Designing a minibinder against a PTS lactose/cellobiose transporter subunit

The target is subunit IIA of a PTS lactose/cellobiose transporter from Clostridiaceae, or possibly one domain of it. The site is a mostly helical surface, formed by the start of the chain and a helical stretch farther along.

Target sequence: MDQELIALNLISNSGLARSLSFQALQKAREGNIEEARDLLKQASESSLLAHNAQTELIQKESDGESPEYSVLMVHAQDHLMTSLLAKDLIQEMILMYEKFDK

The starting binder, 92 residues long: QMRIDELIEMMEELVALAKEAEKNGDDKETKEIIKLAEVLFKYMDPVREQEEEKSKDDGGSEEDKERAEWLIEEDLEDAELLLRILKRKLNQ

Structure prediction before any mutation:
């Protein structure tokens, strides 16, 4: 997969993971913990796809390919990291809602 | 700046173009473009729903509406960037 397609994969799958994570948080706030868990599972699946794209990029670099630096790829890295942080924090928040919902 | 309706139309056009390209060629890059277009379509569903809820004006606070507008605008800018790049690659 060319480097530009890897960046697009990172952006789109990270964005989906972030969006699903926030939807999960909203469901948990409404008391719908089961739906919140399902949405967070979907977010994790999208995060895995983004991680696989990142791993592919790292593998190409380790194989001696010189990846092109671009603003698009920097933007993609920002999406990857912020979406992972958001998902991790939201996962903890949902655990808190589960603990207090009972 | 592009409105969410225009982005949805571009998404639908992109998916149609990708499916036509798949019928004419079965290479790995075309299949990846189709997968990314489908991810983008799923990504846009929540943005579209948020836009529809905002337009209902059914008692949300002004701070909540302003925050929603900012998030929608950021998502729309990313979606437009992705659509333009994917369309360019499909035409290569």
């Amino acid at each position: 997969m060319d480097q530009e397609l890897i960046a697009l994969n990172l952006i789109s799958n990270s964005g989906l993971a972030r969006s699903l994570s926030f939807q999960a948080l909203q469901k948990a706030r409404e008391g719908n913990i089961e739906e919140a868990r399902d949405l967070l599972k979907q977010a994790s699946e999208s995060s895995l796809l983004a991680h696989n794209a990142q791993t592919e990029l790292i593998q190409k670099e380790s194989d001696g390919e010189s990846p092109e630096y671009s603003v698009l790829m920097v933007h993609a890295q920002d999406h990857l990291m912020t979406s992972l942080l958001a998902k991790d924090l939201i996962q903890e928040m949902i655990l808190m809602y589960e603990k207090f919902d009972k | 700046q592009m409105r969410i309706d225009e982005l949805i139309e571009m998404m639908e056009e992109l998916v149609a173009l990708a499916k036509e390209a798949e019928k004419n060629g079965d290479d790995k890059e075309t299949k990846e473009i189709i997968k990314l277009a489908e991810v983008l379509f799923k990504y846009m569903d929540p943005v579209r729903e948020q836009e529809e809820e905002k337009s209902k004006d059914d008692g949300g606070s002004e701070e909540d509406k302003e925050r929603a507008e900012w998030l929608i605008e950021e998502d729309l800018e990313d979606a437009e960037l992705l659509l333009r790049i994917l369309k360019r690659k499909l035409n290569q």

All structures and binding effects described here are computed, not measured. The starting binder has no reliably predicted position on the target, and it serves as the first running best.

Is it true that the E53D variant is predicted to bind more poorly than the start? E53 lies in the binder's helix 2, with no contacts that can be assigned. No, predicted binding is comparable, and the start remains the running best. The shorter aspartate keeps the negative charge and makes no lasting contact with the target.

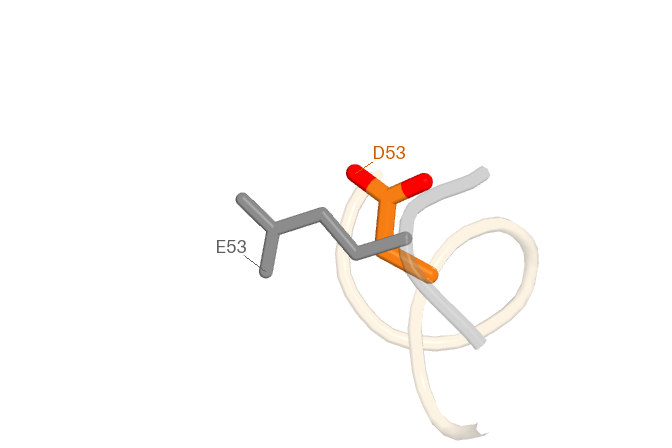
E53D, with no target residue near enough to draw; close-ups show the old side chain in gray, the new in orange and target residues in blue. Dashes in these pictures mark polar contacts in a single prediction; the description keeps to bonds found in a majority of the models.

Does P46V give the target a stronger predicted partner? P46, also in helix 2, likewise has no assignable contacts. Yes, a far stronger one in the model, and P46V is kept. The binder now takes a defined position, with V46 against target S19 and L20. Proline lacks the backbone NH that a helix uses for hydrogen bonding, so replacing it probably steadies the binding helix.

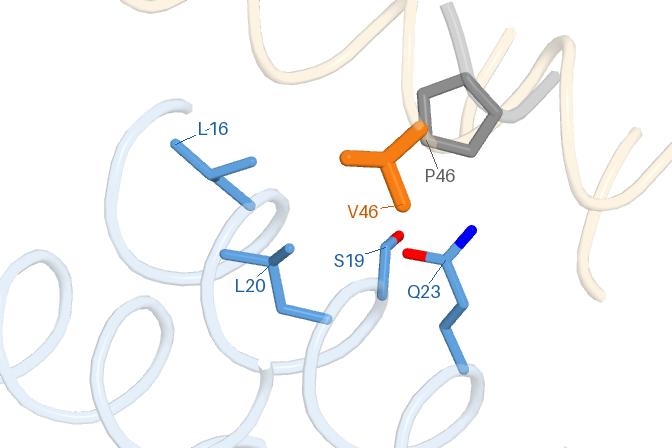
P46V with target L16, S19, L20 and Q23.

Does K89R cost anything in binding? K89, in the binder's helix 3, forms salt bridges with target D2 and E4 and rests against E4 and L5. No, it gains predicted binding and joins P46V in the running best. R89 keeps the salt bridges and the L5 contact. Its broad guanidinium group may span the acidic side chains better than lysine's amine.

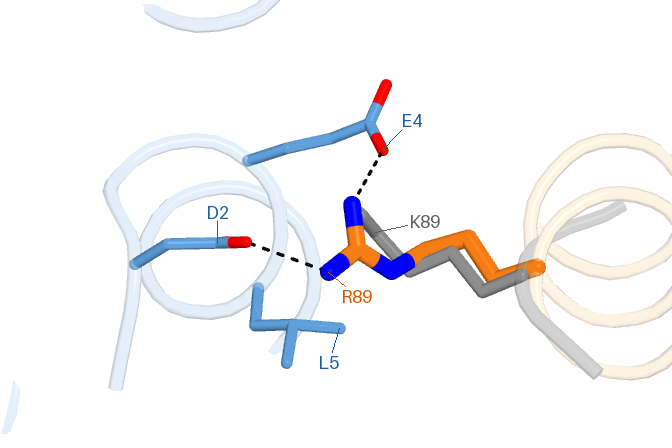
K89R with target D2, E4 and L5.

What happens to binding in the Y43F variant? Y43, in helix 2, lies across target S12, G15, L16 and S19. Predicted binding goes down. F43 touches only G15 and L16, and binder K42 loses target L16. Since only the hydroxyl is removed, a polar tip seems useful on this serine-lined surface.

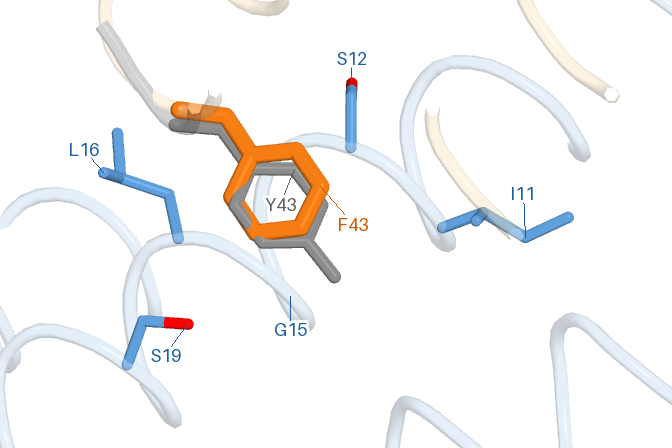
Y43F with target I11, S12, G15, L16 and S19.

Does R89L improve binding, or is it a liability? R89 pairs with target D2 and E4 and leans on L5. It is a predicted liability. Leucine keeps the L5 contact but cannot form salt bridges, which suggests that hydrophobic contact alone is too little at this acidic end of the site.

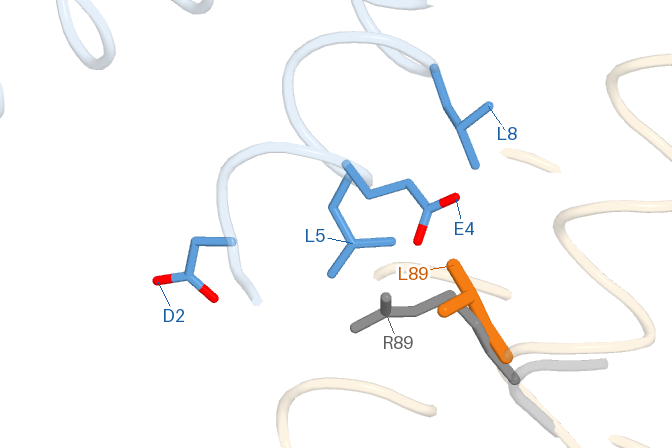
R89L with target D2, E4, L5 and L8.

Would a colleague be justified in expecting poorer binding from V47A? V47, in helix 2, only grazes target S19. No, computed binding is comparable, and the running best keeps valine. Alanine grazes S19 too, and small shifts elsewhere bring no net benefit. The extra bulk of valine apparently contributes little here.

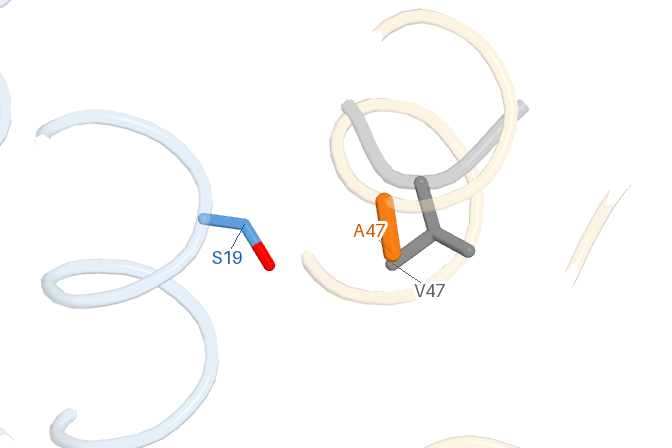
V47A with target S19.

Is V46M expected to make a stronger partner than the running best? V46 sits against target S19 and L20. No, it is predicted to make a weaker one. Methionine keeps L20 and reaches target Q23, adding a backbone hydrogen bond, but leaves S19. A compact side chain may let the helices fit together better.

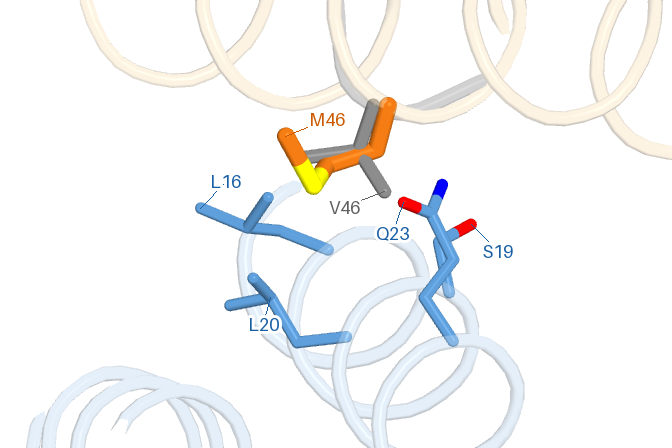
V46M with target L16, S19, L20 and Q23.

Is there a binding cost to D78L? D78, in helix 3, touches target I11 and hydrogen bonds to H75 and H79. Yes, the predicted loss is large, and the binder can no longer be placed reliably. Leucine is similar in size but its side chain cannot hydrogen bond, so polar pairing with the histidines probably helps anchor the binder.

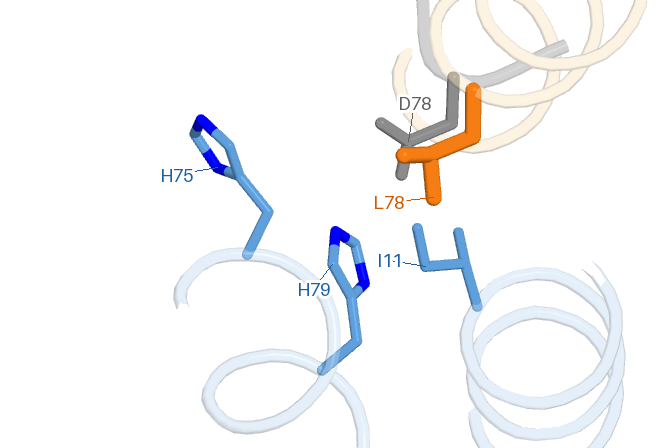
D78L with target I11, H75 and H79.

How does binding respond to D78H? This replaces the same aspartate beside target I11, H75 and H79. Predicted binding falls sharply. Histidine still touches I11 and hydrogen bonds to both target histidines, although binder I85 loses target L72. Hydrogen bonding alone thus seems insufficient, and aspartate's charge or smaller size may be what matters.

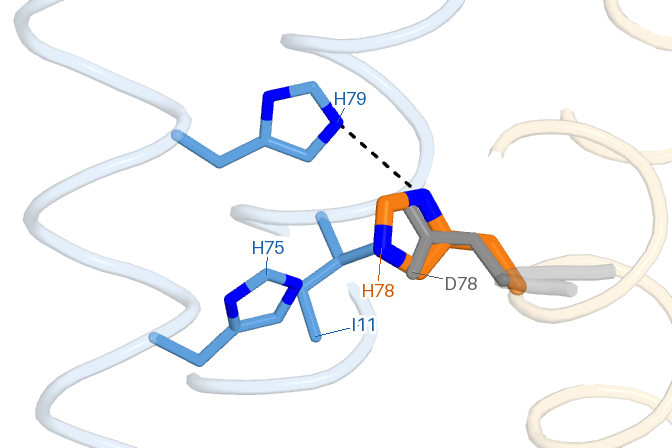
D78H with target I11, H75 and H79.

Is L71K a help or a liability? L71, in helix 3, rests on target F22. It is a severe liability in the model, leaving no dependable binding arrangement. The likely cause is that a charged side chain replaces the hydrophobic cover that leucine gives the aromatic ring.

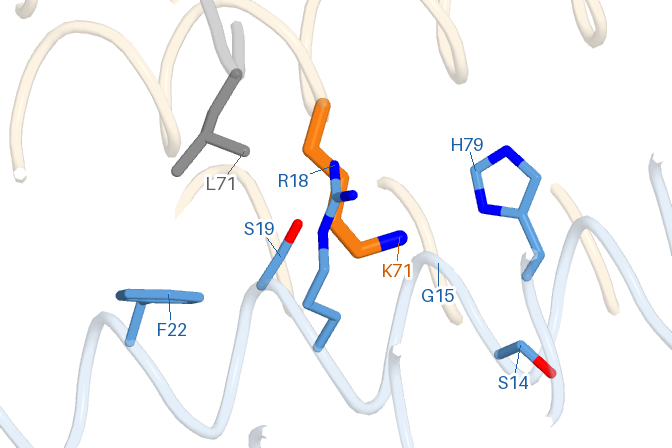
L71K laid onto the earlier design's pose, with target residues including R18, S19 and F22.

Is it true that Y43R weakens predicted binding? The tyrosine covers target S12, G15, L16 and S19. No, the variant is predicted to bind more strongly, and Y43R/P46V/K89R becomes the running best. R43 keeps G15 and L16 and hydrogen bonds to the backbone of target I11. Binder V39 gains contact with target L16, and binder R67 with target F22. These gains apparently outweigh the nearby positive charge of target R18, the loss of its salt bridge with binder D75, and the loss of binder D78's hydrogen bond to target H75.

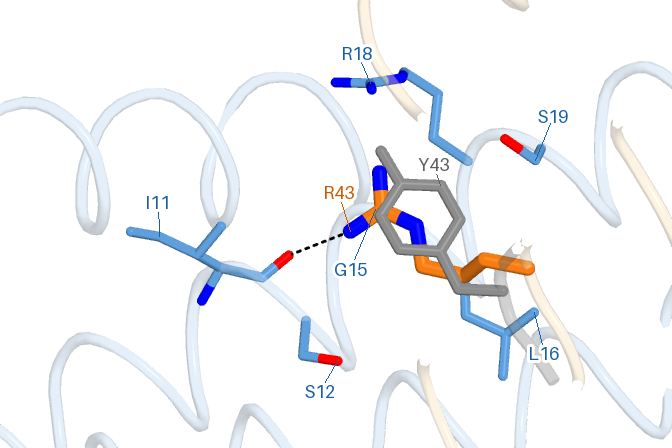
Y43R with target residues including I11, G15, L16 and R18.

Would I72V give the target a stronger modelled partner? I72, in helix 3, has no persistent contact with the target. No, the prediction is for a weaker one. Valine makes no such contact either, so the interface does not explain the result.

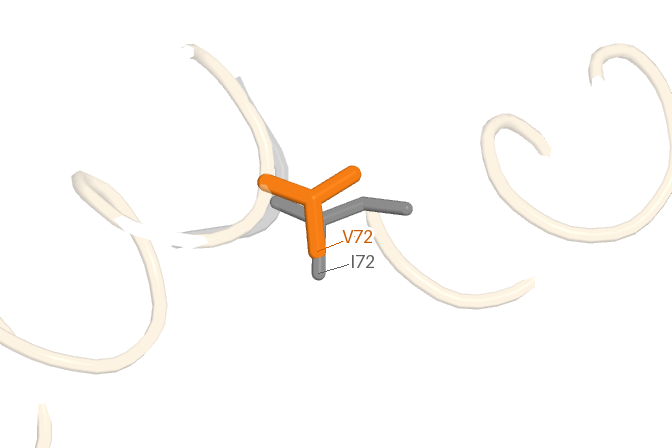
I72V, with no target residue near enough to draw.

Does L36H cost any binding? L36, in helix 2, nestles against target L8 and N9. Yes, much predicted binding is lost. Histidine touches the same residues, but contacts rearrange along the helix: among other shifts, binder E32 loses target M1 and binder R43 loses its bond to target I11. A flat, polar ring probably fits beside target L8 less well than leucine.

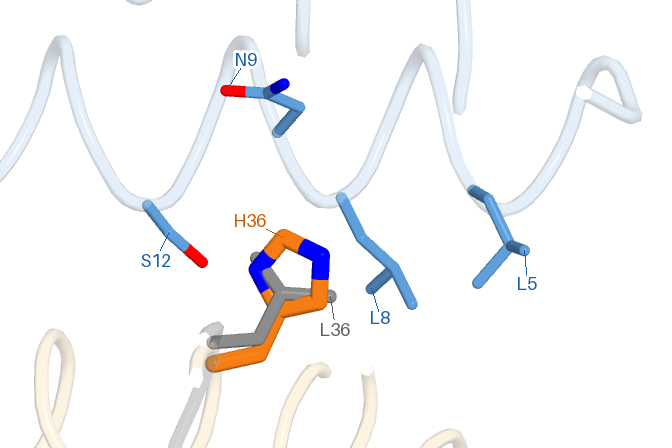
L36H with target L5, L8, N9 and S12.

What happens to binding with V47N? In the running best, V47 does not consistently touch the target. Computed binding goes down. Asparagine hydrogen bonds to target S19, but binder D75 loses its own bond to that serine, and binder L71 and L82 lose target F22 and S12, respectively. The new bond may come at the expense of helix 3's fit.

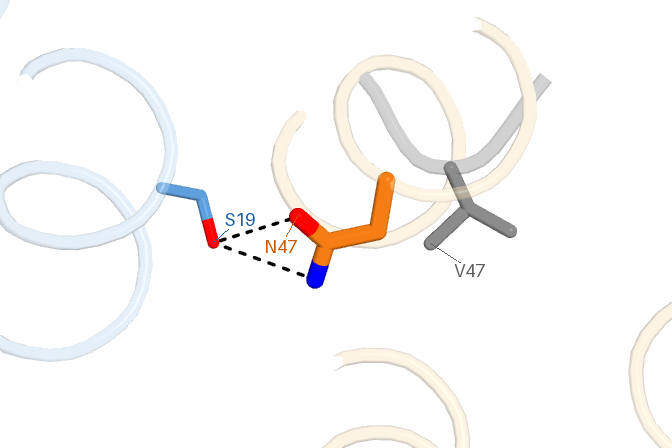
V47N with target S19.

Does L82Y improve binding or hinder it? L82, in helix 3, fits against target L8, I11 and S12. It greatly hinders predicted binding. Tyrosine keeps L8 and I11 but loses S12, while binder R43 loses its backbone bond and binder R67 leaves target F22. The ring is probably too bulky for this spot and shifts the binder.

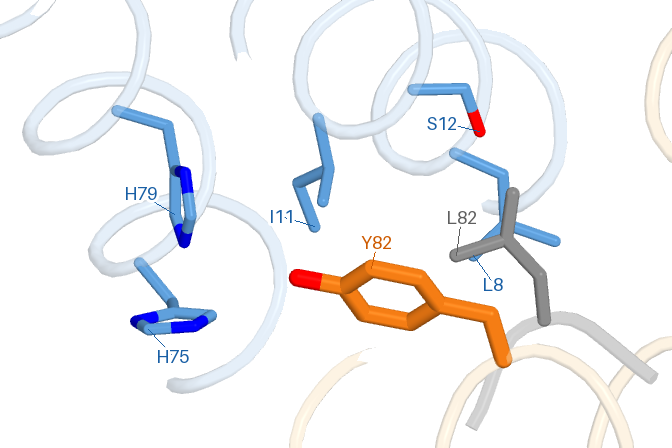
L82Y with target L8, I11, S12, H75 and H79.

Should we expect R43E to bind more poorly than the running best? R43 bonds to the backbone of target I11 and lies over G15 and L16, near R18. Yes, predicted binding is poorer. Glutamate touches only L16, and restoring the salt bridge between binder D75 and target R18 does not compensate. Together with Y43F, this suggests that reach and a hydrogen-bond donor matter more here than complementing R18's charge.

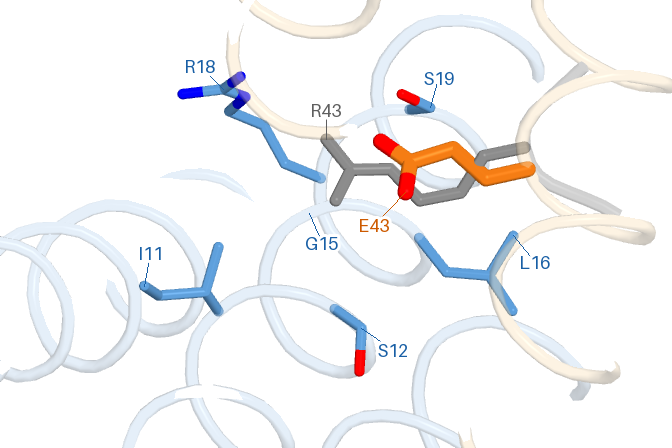
R43E with target residues including I11, G15, L16 and R18.

Does R89N make a stronger predicted partner? The arginine bridges target D2 and E4 and touches L5. No, a far weaker one in the model. Short, neutral asparagine merely brushes E4 and L5. It gives up both the salt bridges and the packing that leucine retained, which probably explains the large loss.

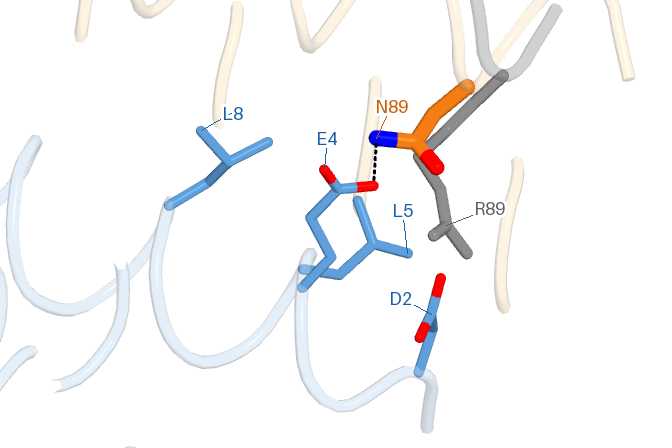
R89N with target D2, E4, L5 and L8.

Does I85V carry a cost? I85, in helix 3, contacts target E4, L8 and L72. No, predicted binding holds, though the running best keeps isoleucine. The smaller valine retains E4 and L8, so the L72 contact appears dispensable.

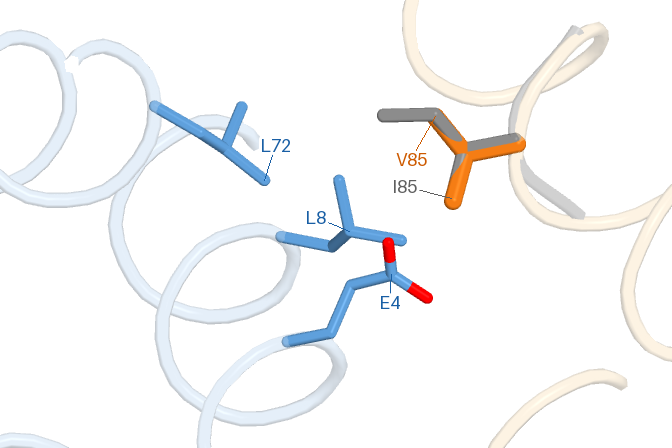
I85V with target E4, L8 and L72.

Where does binding go with E53G? Binder E53 now sits near the like charge of target E30. It is predicted to go down. Glycine removes that repulsion but makes no lasting contact, and binder R43 loses its bond to target I11. Glycine's flexibility may loosen helix 2.

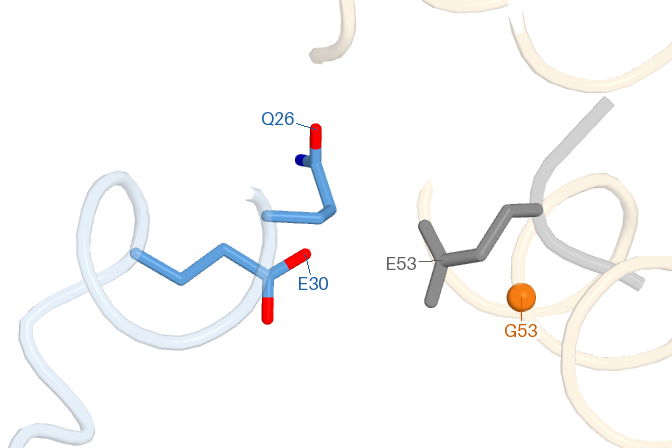
E53G with target Q26 and E30.

The best design overall is Y43R/P46V/K89R, which has a confidently modelled interface and is predicted to bind far better than the start: QMRIDELIEMMEELVALAKEAEKNGDDKETKEIIKLAEVLFKRMDVVREQEEEKSKDDGGSEEDKERAEWLIEEDLEDAELLLRILKRRLNQ

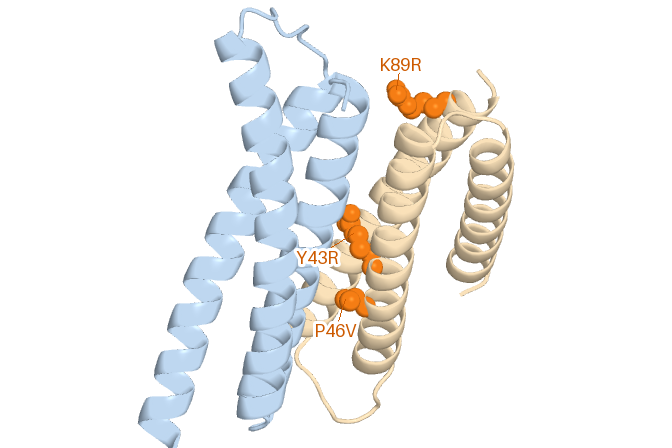
The final complex, with the target in pale blue, the binder in pale orange and the side chains of Y43R/P46V/K89R as orange spheres.

The predictions favor a binder that lays helices 2 and 3 along the site, with leucines at 36 and 82 around target L8 and another at 71 against target F22. Position 46 does best with compact valine beside target S19. Among polar contacts, they favor aspartate at 78 facing target H79, arginine at 43 reaching the backbone of target I11, and arginine at 89 pairing with target D2 and E4. Positions 47 and 85 tolerate smaller nonpolar side chains, whereas 72 does better with isoleucine than valine.

The predictions argue against proline at 46 or glycine at 53, polar or bulky replacements for the leucines at 36, 71 and 82, and giving up the charge at 78 or 89. They also caution against judging a mutation by a new hydrogen bond or a removed repulsion alone, since either can come with a poorer fit elsewhere along the helices.